# Fitting a nanobody to a helix-and-strand site on a monooxygenase

An exposed patch of methionine, valine and phenylalanine beside a β-strand poses two chemical problems. A binder has to cover the nonpolar side chains, and it has to supply hydrogen-bond partners for any backbone it strips of water. Here the patch belonged to an antibiotic biosynthesis monooxygenase from Paracoccaceae, and the binder was a 119-residue nanobody.

Target sequence: MSTQPATITAEGAGPVLEIVTFRLLDGTDEAAFLTAAAGTEALLRERGSLVRRALVRDADGLWTDVVEWTSIEAAMAAAEAVMSHPDFAPFGAMIDPGTVTMRHAPIRWRMD

Starting nanobody: QVQLQESGGGLVQAGGSLRLSCAASGTSPIFYIDGWYRQAPGKQREWVAGIASFGGTKYADFVKGRFTISRDNAKNTVFLQMNSLKPEDTAVYYCNRESNENGEIDNPWGKGTQVTVSS

Structure prediction before any mutation:
């Protein structure tokens, strides 16, 4: 097991976790969605503020996109950059907007 | 808080087109959904189309490909392009913004913009 202590960050000053849950529009091909998701990588890495990302789906078809950003300001800048961006548009177009929830929370503890 | 202003309505013959605008001003959250709604006399307001801040769109079934929602982020303006208009599309059209992140759901409805489609 790792001997490194988990990282504890000060509230409001350090990395945040962005948690987005959603469903896809009816009839969306999952392979096409994953291809579109991969197409967002360069845009999201552009400012050097993305730490990690995982895109998961449960058996019920609820997707969760989990992104760690270096700060809440980094998350906000990324959100603005994706608006209208051609590298994000194919990904965003497959998501049912009425099903989306999003939250940001400071990371208080983590282990690798 | 956001302030929304509808415009672009008018009188048009069946089969014609109109483009509605919804200009937003004020503070917006990271995530929001802009929607177009309509209300005909004596009827309940019904949702027409929505566009999320990240660009995802959805339409009511009765639209059947005739309307397109879009956004110009530089102008903070949402559009509804209405083609192949029918008399049953006659209504006052409203826009509104919903935010899921802060739990804020209701902005006041504006005056709307009247769309009248004649036969």
């Amino acid at each position: 097991m790792s001997t490194q202590p988990a990282t504890i960050t000060a509230e409001g000053a350090g990395p945040v976790l962005e948690i987005v849950t959603f469903r896809l529009l009816d009839g969306t091909d999952e392979a096409a969605f994953l291809t579109a998701a991969a197409g967002t990588e360069a845009l999201l890495r552009e400012r050097g503020s993305l730490v990690r990302r995982a895109l998961v789906r449960d058996a019920d078809g609820l997707w969760t996109d989990v992104v760690e950003w270096t700060s809440i300001e980094a998350a906000m800048a990324a959100a603005e950059a994706v608006m209208s961006h051609p590298d994000f548009a194919p990904f965003g177009a497959m998501i049912d907007p009425g099903t989306v929830t999003m939250r940001h929370a400071p990371i208080r503890w983590r282990m690798d | 808080q956001v302030q929304l202003q509808e415009s672009g309505g008018g009188l048009v013959q069946a089969g014609g087109s109109l483009r509605l605008s919804c200009a937003a001003s004020g503070t917006s959250p990271i995530f929001y959904i802009d929607g177009w709604y309509r209300q005909a006399p004596g009827k309940q307001r019904e949702w027409v189309a929505g566009i999320a801040s990240f660009g995802g769109t959805k339409y009511a079934d009765f639209v059947k490909g005739r309307f397109t929602i879009s956004r110009d982020n530089a102008k903070n303006t949402v559009f509804l392009q209405m083609n192949s208009l029918k008399p049953e599309d006659t209504a006052v059209y409203y826009c509104n913004r919903e935010s899921n992140e802060n739990g804020e759901i209701d902005n006041p409805w504006g005056k709307g913009t009247q769309v009248t489609v004649s036969s």

All structures and binding outcomes here were predicted, not measured. Numbering runs sequentially along each chain, without an antibody scheme, and edited residues always belong to the nanobody.

In the starting model, CDR1 laid Ile30 against target Met76 and His104, and Phe31 against target Val100 and Met102. CDR2 set Phe54 against the nonpolar patch, while CDR3 reached the target backbone.

## Design 1: Pro29Gly, Phe54Trp, Glu101Tyr

Pro29 in CDR1 had no steady partner, Phe54 lay against target Phe88, Gly92, Ile95 and Val100, and Glu101 in CDR3 grazed target Met102 and His104. With these edits in place, predicted binding was weaker than for the starting design. No reliable pose emerged, so the contacts could not explain the loss.

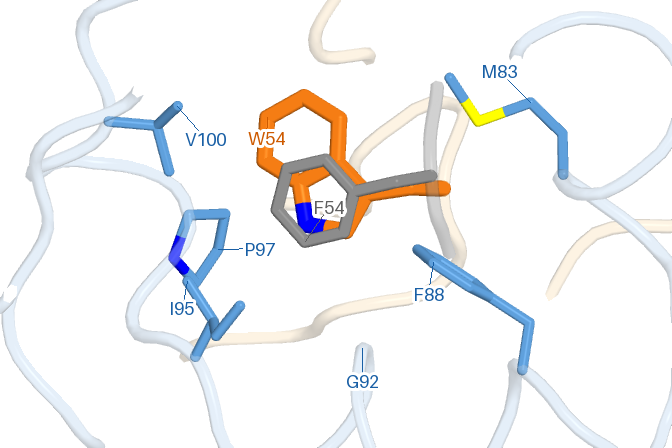
Phe54Trp near target Phe88, Ile95 and Val100, with the old side chain gray, the new one orange and target residues blue. Here and below, any dashes link polar atoms that lie close in one sampled model; a bond that most other predictions lack is treated as absent in the text.

## Design 2: Phe31Pro, Ser53Tyr, Phe54Tyr

Both phenylalanines touched target Val100, while Ser53 in CDR2 brushed target Met83. The computed verdict was destabilizing for binding. The pose was uncertain, but proline removes both a ring and a backbone NH, which may have unsettled CDR1.

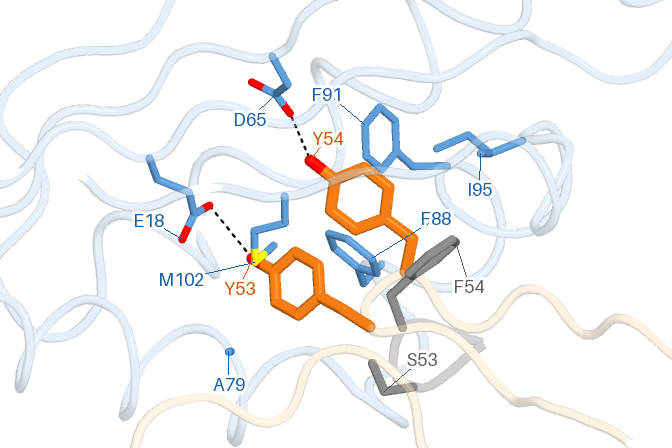
Phe54Tyr and Ser53Tyr near target Phe88, Phe91 and Ile95.

## Design 3: Ala52Ser, Gly56Asn, Glu101Phe

In CDR2, Ala52 skimmed target Pro97, and Gly56 skimmed target Gly92, Ala93 and Pro97. Glu101 was also peripheral. Against the running best, this design likely lost heavily on predicted binding. It had no dependable pose, and such light original contacts offered little explanation.

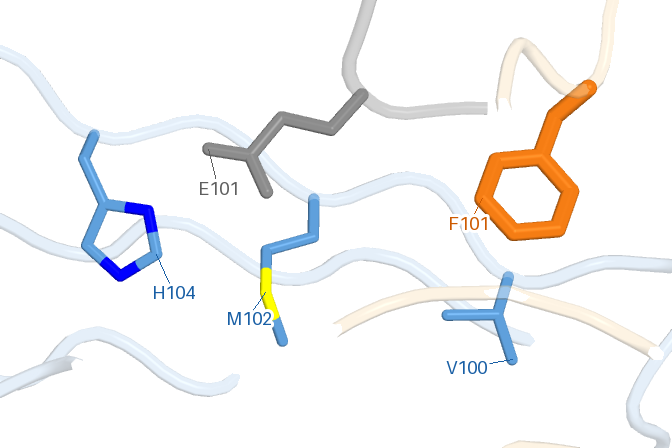
Glu101Phe, overlaid on the earlier pose, near target Val100, Met102 and His104.

## Design 4: Ile30Leu, Phe54Asn, Asn100Ile

Ile30 and Phe54 supplied nonpolar packing, and Asn100 in CDR3 hydrogen-bonded to the backbone of target Val100. The variant was predicted to be a far worse binder than the running best, with no clear pose. Putting an amide on the greasy patch while removing one from a backbone contact plausibly mismatched both places.

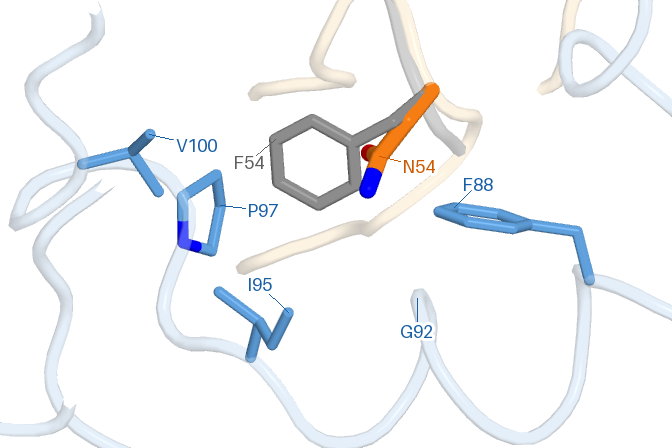
Phe54Asn, overlaid on the earlier pose, near target Phe88, Ile95 and Val100.

## Design 5: Tyr32His, Phe54Tyr, Gly56Asn

Tyr32 in CDR1 grazed target Met83, while Phe54 and, more lightly, Gly56 met target Gly92. With these edits, modelled binding was much weaker and the placement uncertain. Burying a tyrosine hydroxyl at position 54 may have been costly, although that edit was never tested alone.

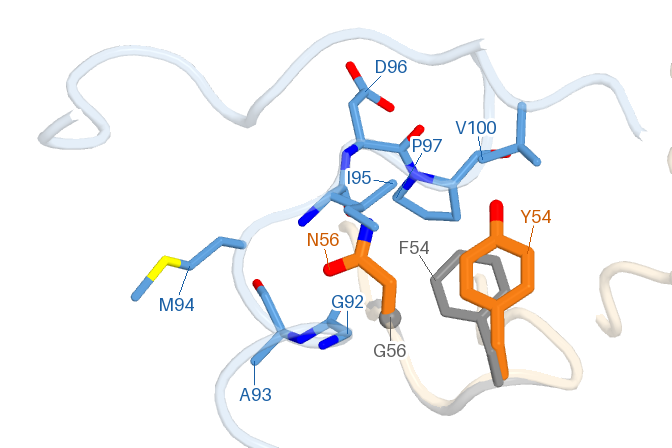
Phe54Tyr and Gly56Asn, overlaid on the earlier pose, near target Gly92, Ile95 and Pro97.

## Design 6: Phe54Val, Gly56Asp, Asn100Asp

Phe54 covered target Phe88, Gly56 lay near target Ala93, and Asn100 held the target backbone. The prediction was strongly destabilizing for binding, without a trustworthy pose. Valine probably could not fill the ring's space, and carboxylates are expensive to desolvate.

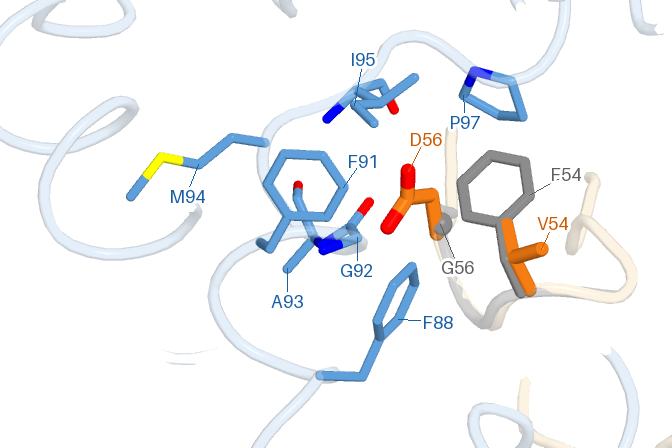
Phe54Val and Gly56Asp, overlaid on the earlier pose, near target Phe88, Gly92 and Ala93.

## Design 7: Gly56Asn, Asn100Arg, Glu101Tyr

Gly56 and Glu101 made only glancing contacts, whereas Asn100 bonded to the backbone of target Val100. Against the running best, this design likely won on predicted binding by a wide margin, and all three edits were carried forward.

Arg100 lay against target Thr101 and made a backbone-to-backbone hydrogen bond with target Met102. Tyr101 covered target Met102 and His104 and hydrogen-bonded to the histidine, while Asn56 touched the target only lightly. The pose shifted, moving Ile30 onto target Val82, Met83 and Phe88. A better CDR3 fit along the strand seemed the likely reason, though Tyr101 and Asn56 had each appeared in losing combinations.

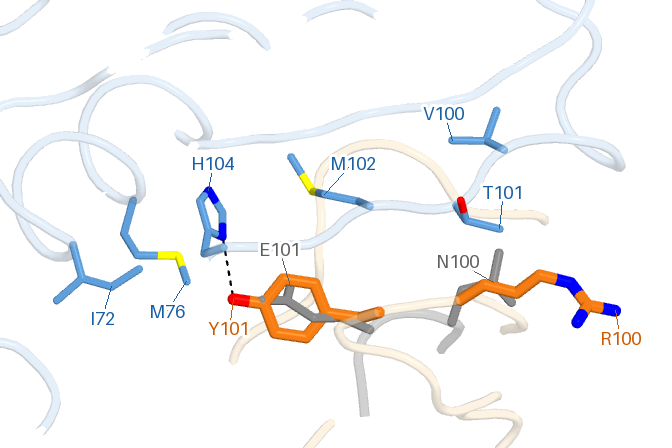
Glu101Tyr and Asn100Arg near target Thr101, Met102 and His104.

## Design 8: Ser53Gly, Phe54Trp, Asn102Glu

Ser53 brushed target Met83, and Phe54 now rested on target Met83, Phe88 and Gly92. Asn102 in CDR3 bonded to the backbones of target Met102 and His104. The variant was predicted to be about as good a binder as the running best, and was not kept.

In a shifted pose, Trp54 also reached target Pro97 and Val100 and bonded to the target Gly92 backbone. Glu102 kept the main-chain bond but exchanged the bond to target His104 for a salt bridge with target Arg103. Gains and losses may have cancelled, and exposed salt bridges often contribute little.

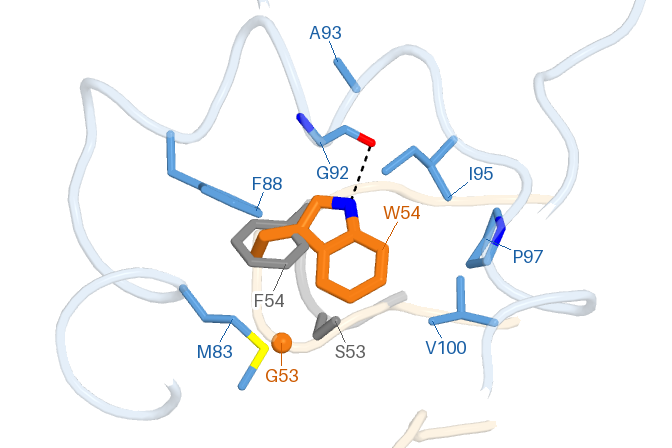
Phe54Trp and Ser53Gly near target Met83, Phe88 and Gly92.

## Design 9: Ile33Pro, Ser53His, Asn102Tyr

Ile33 in CDR1 leaned on target Pro97, Ser53 grazed target Met83, and Asn102 held the strand. With these edits, expected binding was far weaker. No firm pose resulted, but proline may have distorted CDR1, and tyrosine cannot copy asparagine's short-reach hydrogen bonding.

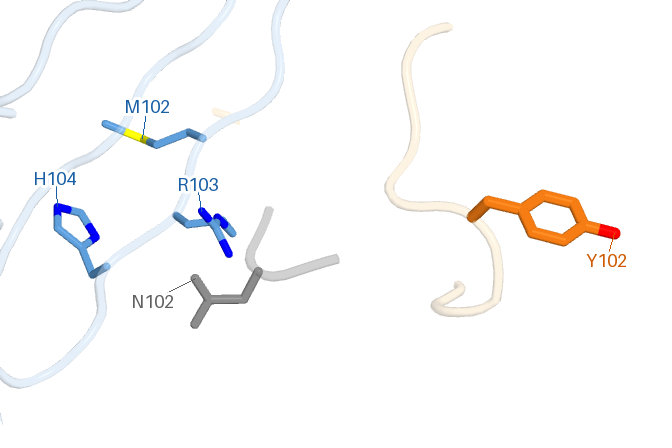
Asn102Tyr, overlaid on the earlier pose, near target Met102, Arg103 and His104.

## Design 10: Phe31Pro, Phe54Tyr, Tyr101Met

Phe31 sat among target Val20, Phe88, Ile95 and Val100, Phe54 shared target Phe88, and Tyr101 bonded to target His104. The computed effect was severely destabilizing for binding, leaving the pose unresolved. Altering three engaged aromatics probably weakened both the patch and strand contacts.

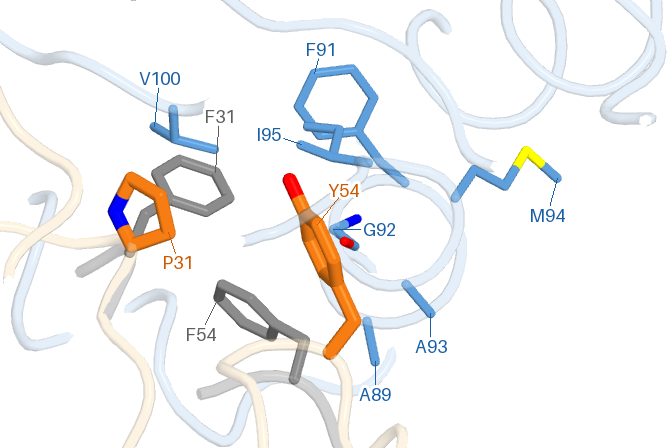
Phe54Tyr and Phe31Pro, overlaid on the earlier pose, near target Gly92, Ile95 and Val100.

## Design 11: Phe31Asp, Phe54Val, Arg100Lys

Phe31 and Phe54 both pressed on target Phe88, and Arg100 on target Thr101. Against the running best, this design likely lost by a large margin on modelled binding. It could not be placed reliably. A charge in the nonpolar patch and the loss of two rings seemed likelier causes than the conservative lysine.

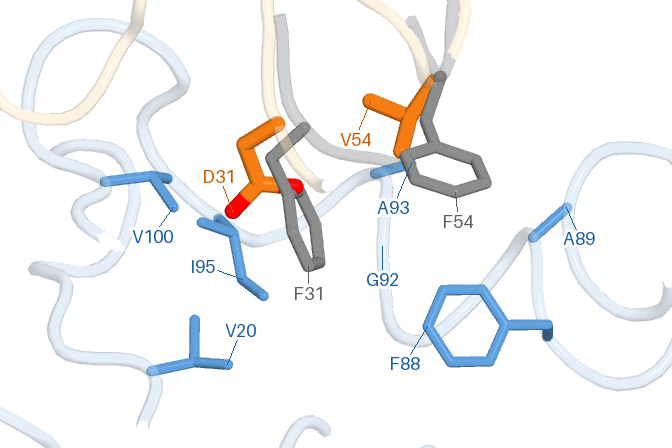
Phe31Asp and Phe54Val, overlaid on the earlier pose, near target Val20, Phe88 and Ile95.

## Design 12: Pro29Gly, Ala52Ser, Phe54Trp

Pro29 skimmed target Met102, Ala52 rested on target Pro97, and Phe54 met target Met83, Phe88 and Gly92. The variant was predicted to be a better binder than the running best, and all three edits were kept.

Trp54 spanned target Phe88, Ile95 and Val100, and Asn56 gained a hydrogen bond to the target Gly92 backbone. Gly29 and Ser52 made only light contacts. The larger indole may have filled the patch better, but context evidently mattered: this sequence contained every edit from the losing design 1.

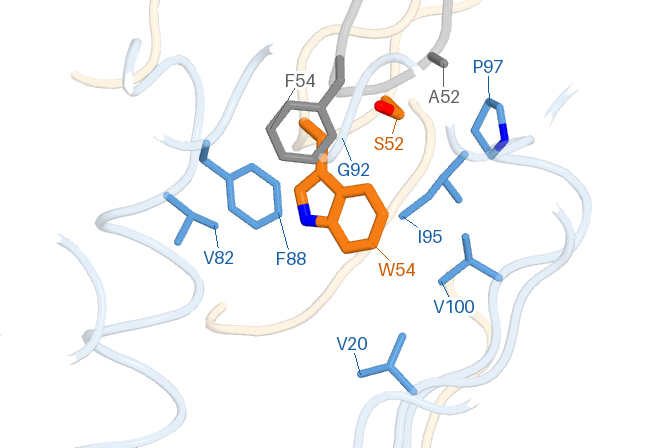
Phe54Trp and Ala52Ser near target Phe88, Ile95, Pro97 and Val100.

## Design 13: Phe31Trp, Tyr101Ser, Gly103Glu

Phe31 touched target Pro97 and Val100, Tyr101 covered target Met102 through His104, and Gly103 in CDR3 brushed target Arg103. With these edits, predicted binding was much weaker.

Trp31 found broad nonpolar contact and Glu103 hydrogen-bonded to target His104, but Ser101 scarcely reached target Met102. The pose shifted, and Trp54 lost target Ile95 and Val100. The new contacts apparently could not compensate for the lost aromatic packing.

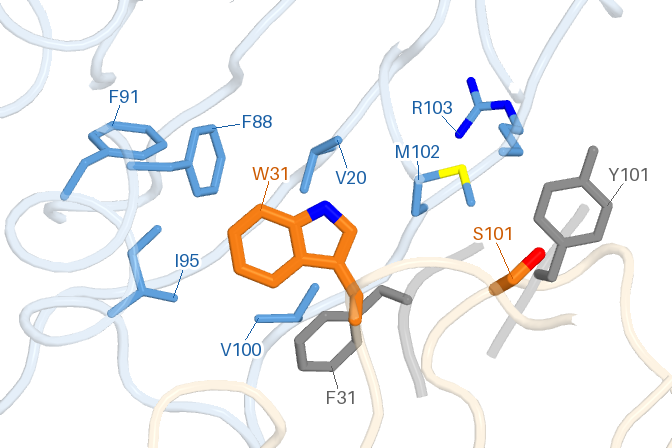
Phe31Trp and Tyr101Ser near target Phe88, Val100 and Met102.

## Design 14: Trp54Phe, Arg100Tyr, Tyr101Glu

Trp54 occupied the nonpolar patch, while Arg100 and Tyr101 lined target Thr101 through His104. The modelled verdict was strongly destabilizing for binding, with no settled pose. Phe54 had served in an earlier running best, so suspicion fell more on the CDR3 edits.

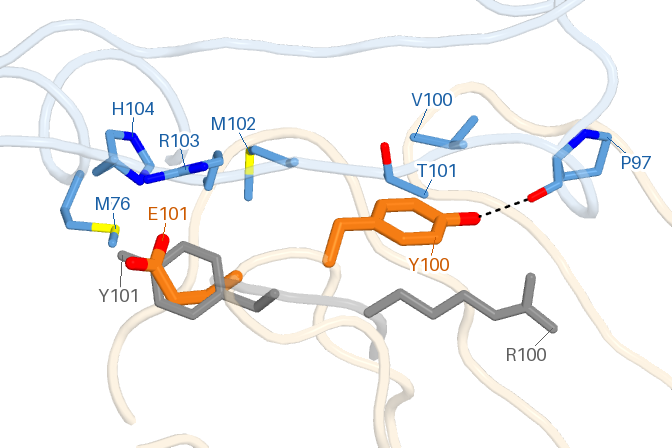
Arg100Tyr and Tyr101Glu near target Thr101, Met102 and His104.

## Design 15: Ser28His, Gly29Ile, Tyr101Leu

Ser28 in CDR1 grazed target Glu80, Gly29 skimmed target Met76, Ala79, Glu80 and His104, and Tyr101 bonded to that histidine. Against the running best, this design likely lost heavily on computed binding. The pose was unreliable, but isoleucine may have crowded the helix, and leucine offers no side-chain hydrogen bond.

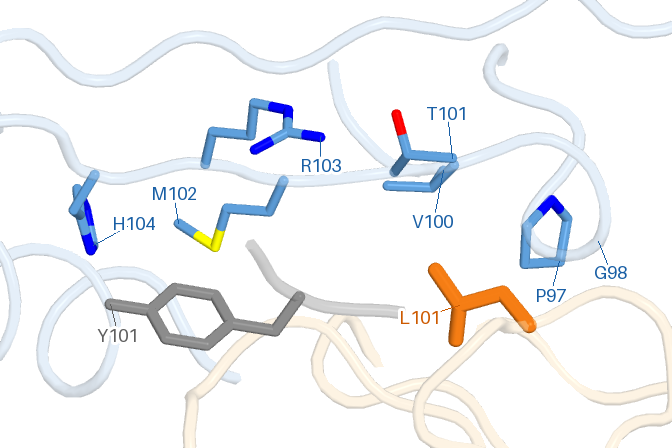
Tyr101Leu, overlaid on the earlier pose, near target Met102, Arg103 and His104.

## Design 16: Ser28Gly, Gly29Leu, Asn102Gly

Ser28 and Gly29 lay near target Glu80, and Asn102 bonded to the strand backbone. The variant was predicted to be a far worse binder than the running best, and gave no convincing pose. Leucine's bulk near the helix and a more flexible CDR3 were both plausible causes.

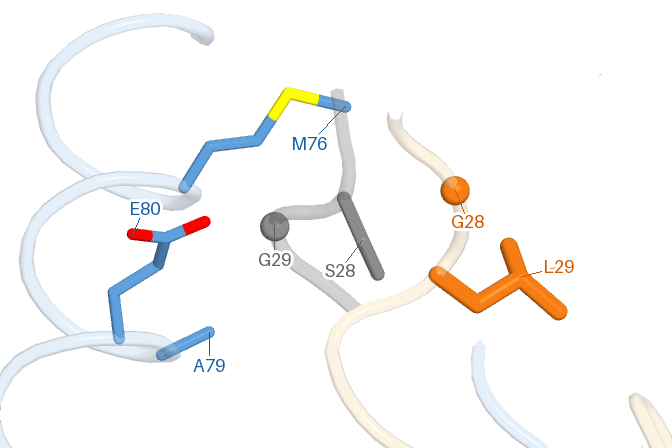
Gly29Leu and Ser28Gly, overlaid on the earlier pose, near target Met76, Ala79 and Glu80.

## What this target wants from a binder

Design 12 was the overall best, with a confidently modelled interface and far better predicted binding than the start. It carried Pro29Gly, Ala52Ser, Phe54Trp, Gly56Asn, Asn100Arg and Glu101Tyr.

Final nanobody: QVQLQESGGGLVQAGGSLRLSCAASGTSGIFYIDGWYRQAPGKQREWVAGISSWGNTKYADFVKGRFTISRDNAKNTVFLQMNSLKPEDTAVYYCNRESRYNGEIDNPWGKGTQVTVSS

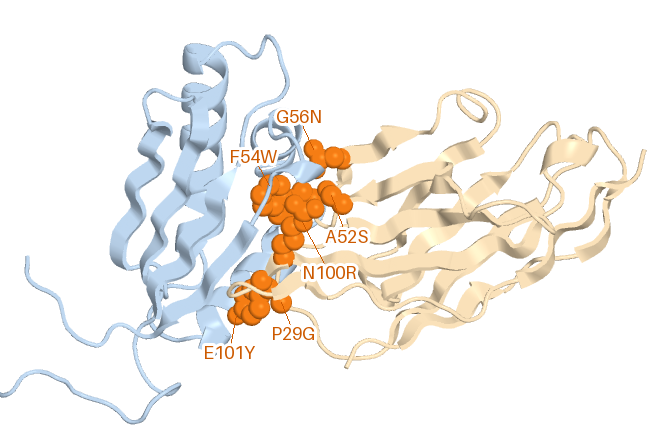
The final complex, with the target pale blue, the nanobody pale orange and side chains that differ from the start as orange spheres.

On the nonpolar patch, the predictions favor hydrophobic cover: Trp54 on target Phe88, Ile95 and Val100, Phe31 and Ile33 around target Pro97, and Ile30 on target Met102. At the rim they favor neutral amides, with Asn56 bonding to the backbones of target Gly92 and Ile95, and framework Asn73 to target Ser84.

Along the strand, they favor Arg100 and Asn102 pairing their backbones with target Met102. Between them, Tyr101 supplies a ring for packing and a hydrogen bond to target His104.

The predictions disfavor combinations with small or more polar replacements at 54, proline at 31 or 33, aspartate at 31, leucine or isoleucine at 29, or loss of Tyr101. Because edits always came in threes, these preferences describe residues working together, and none was established alone.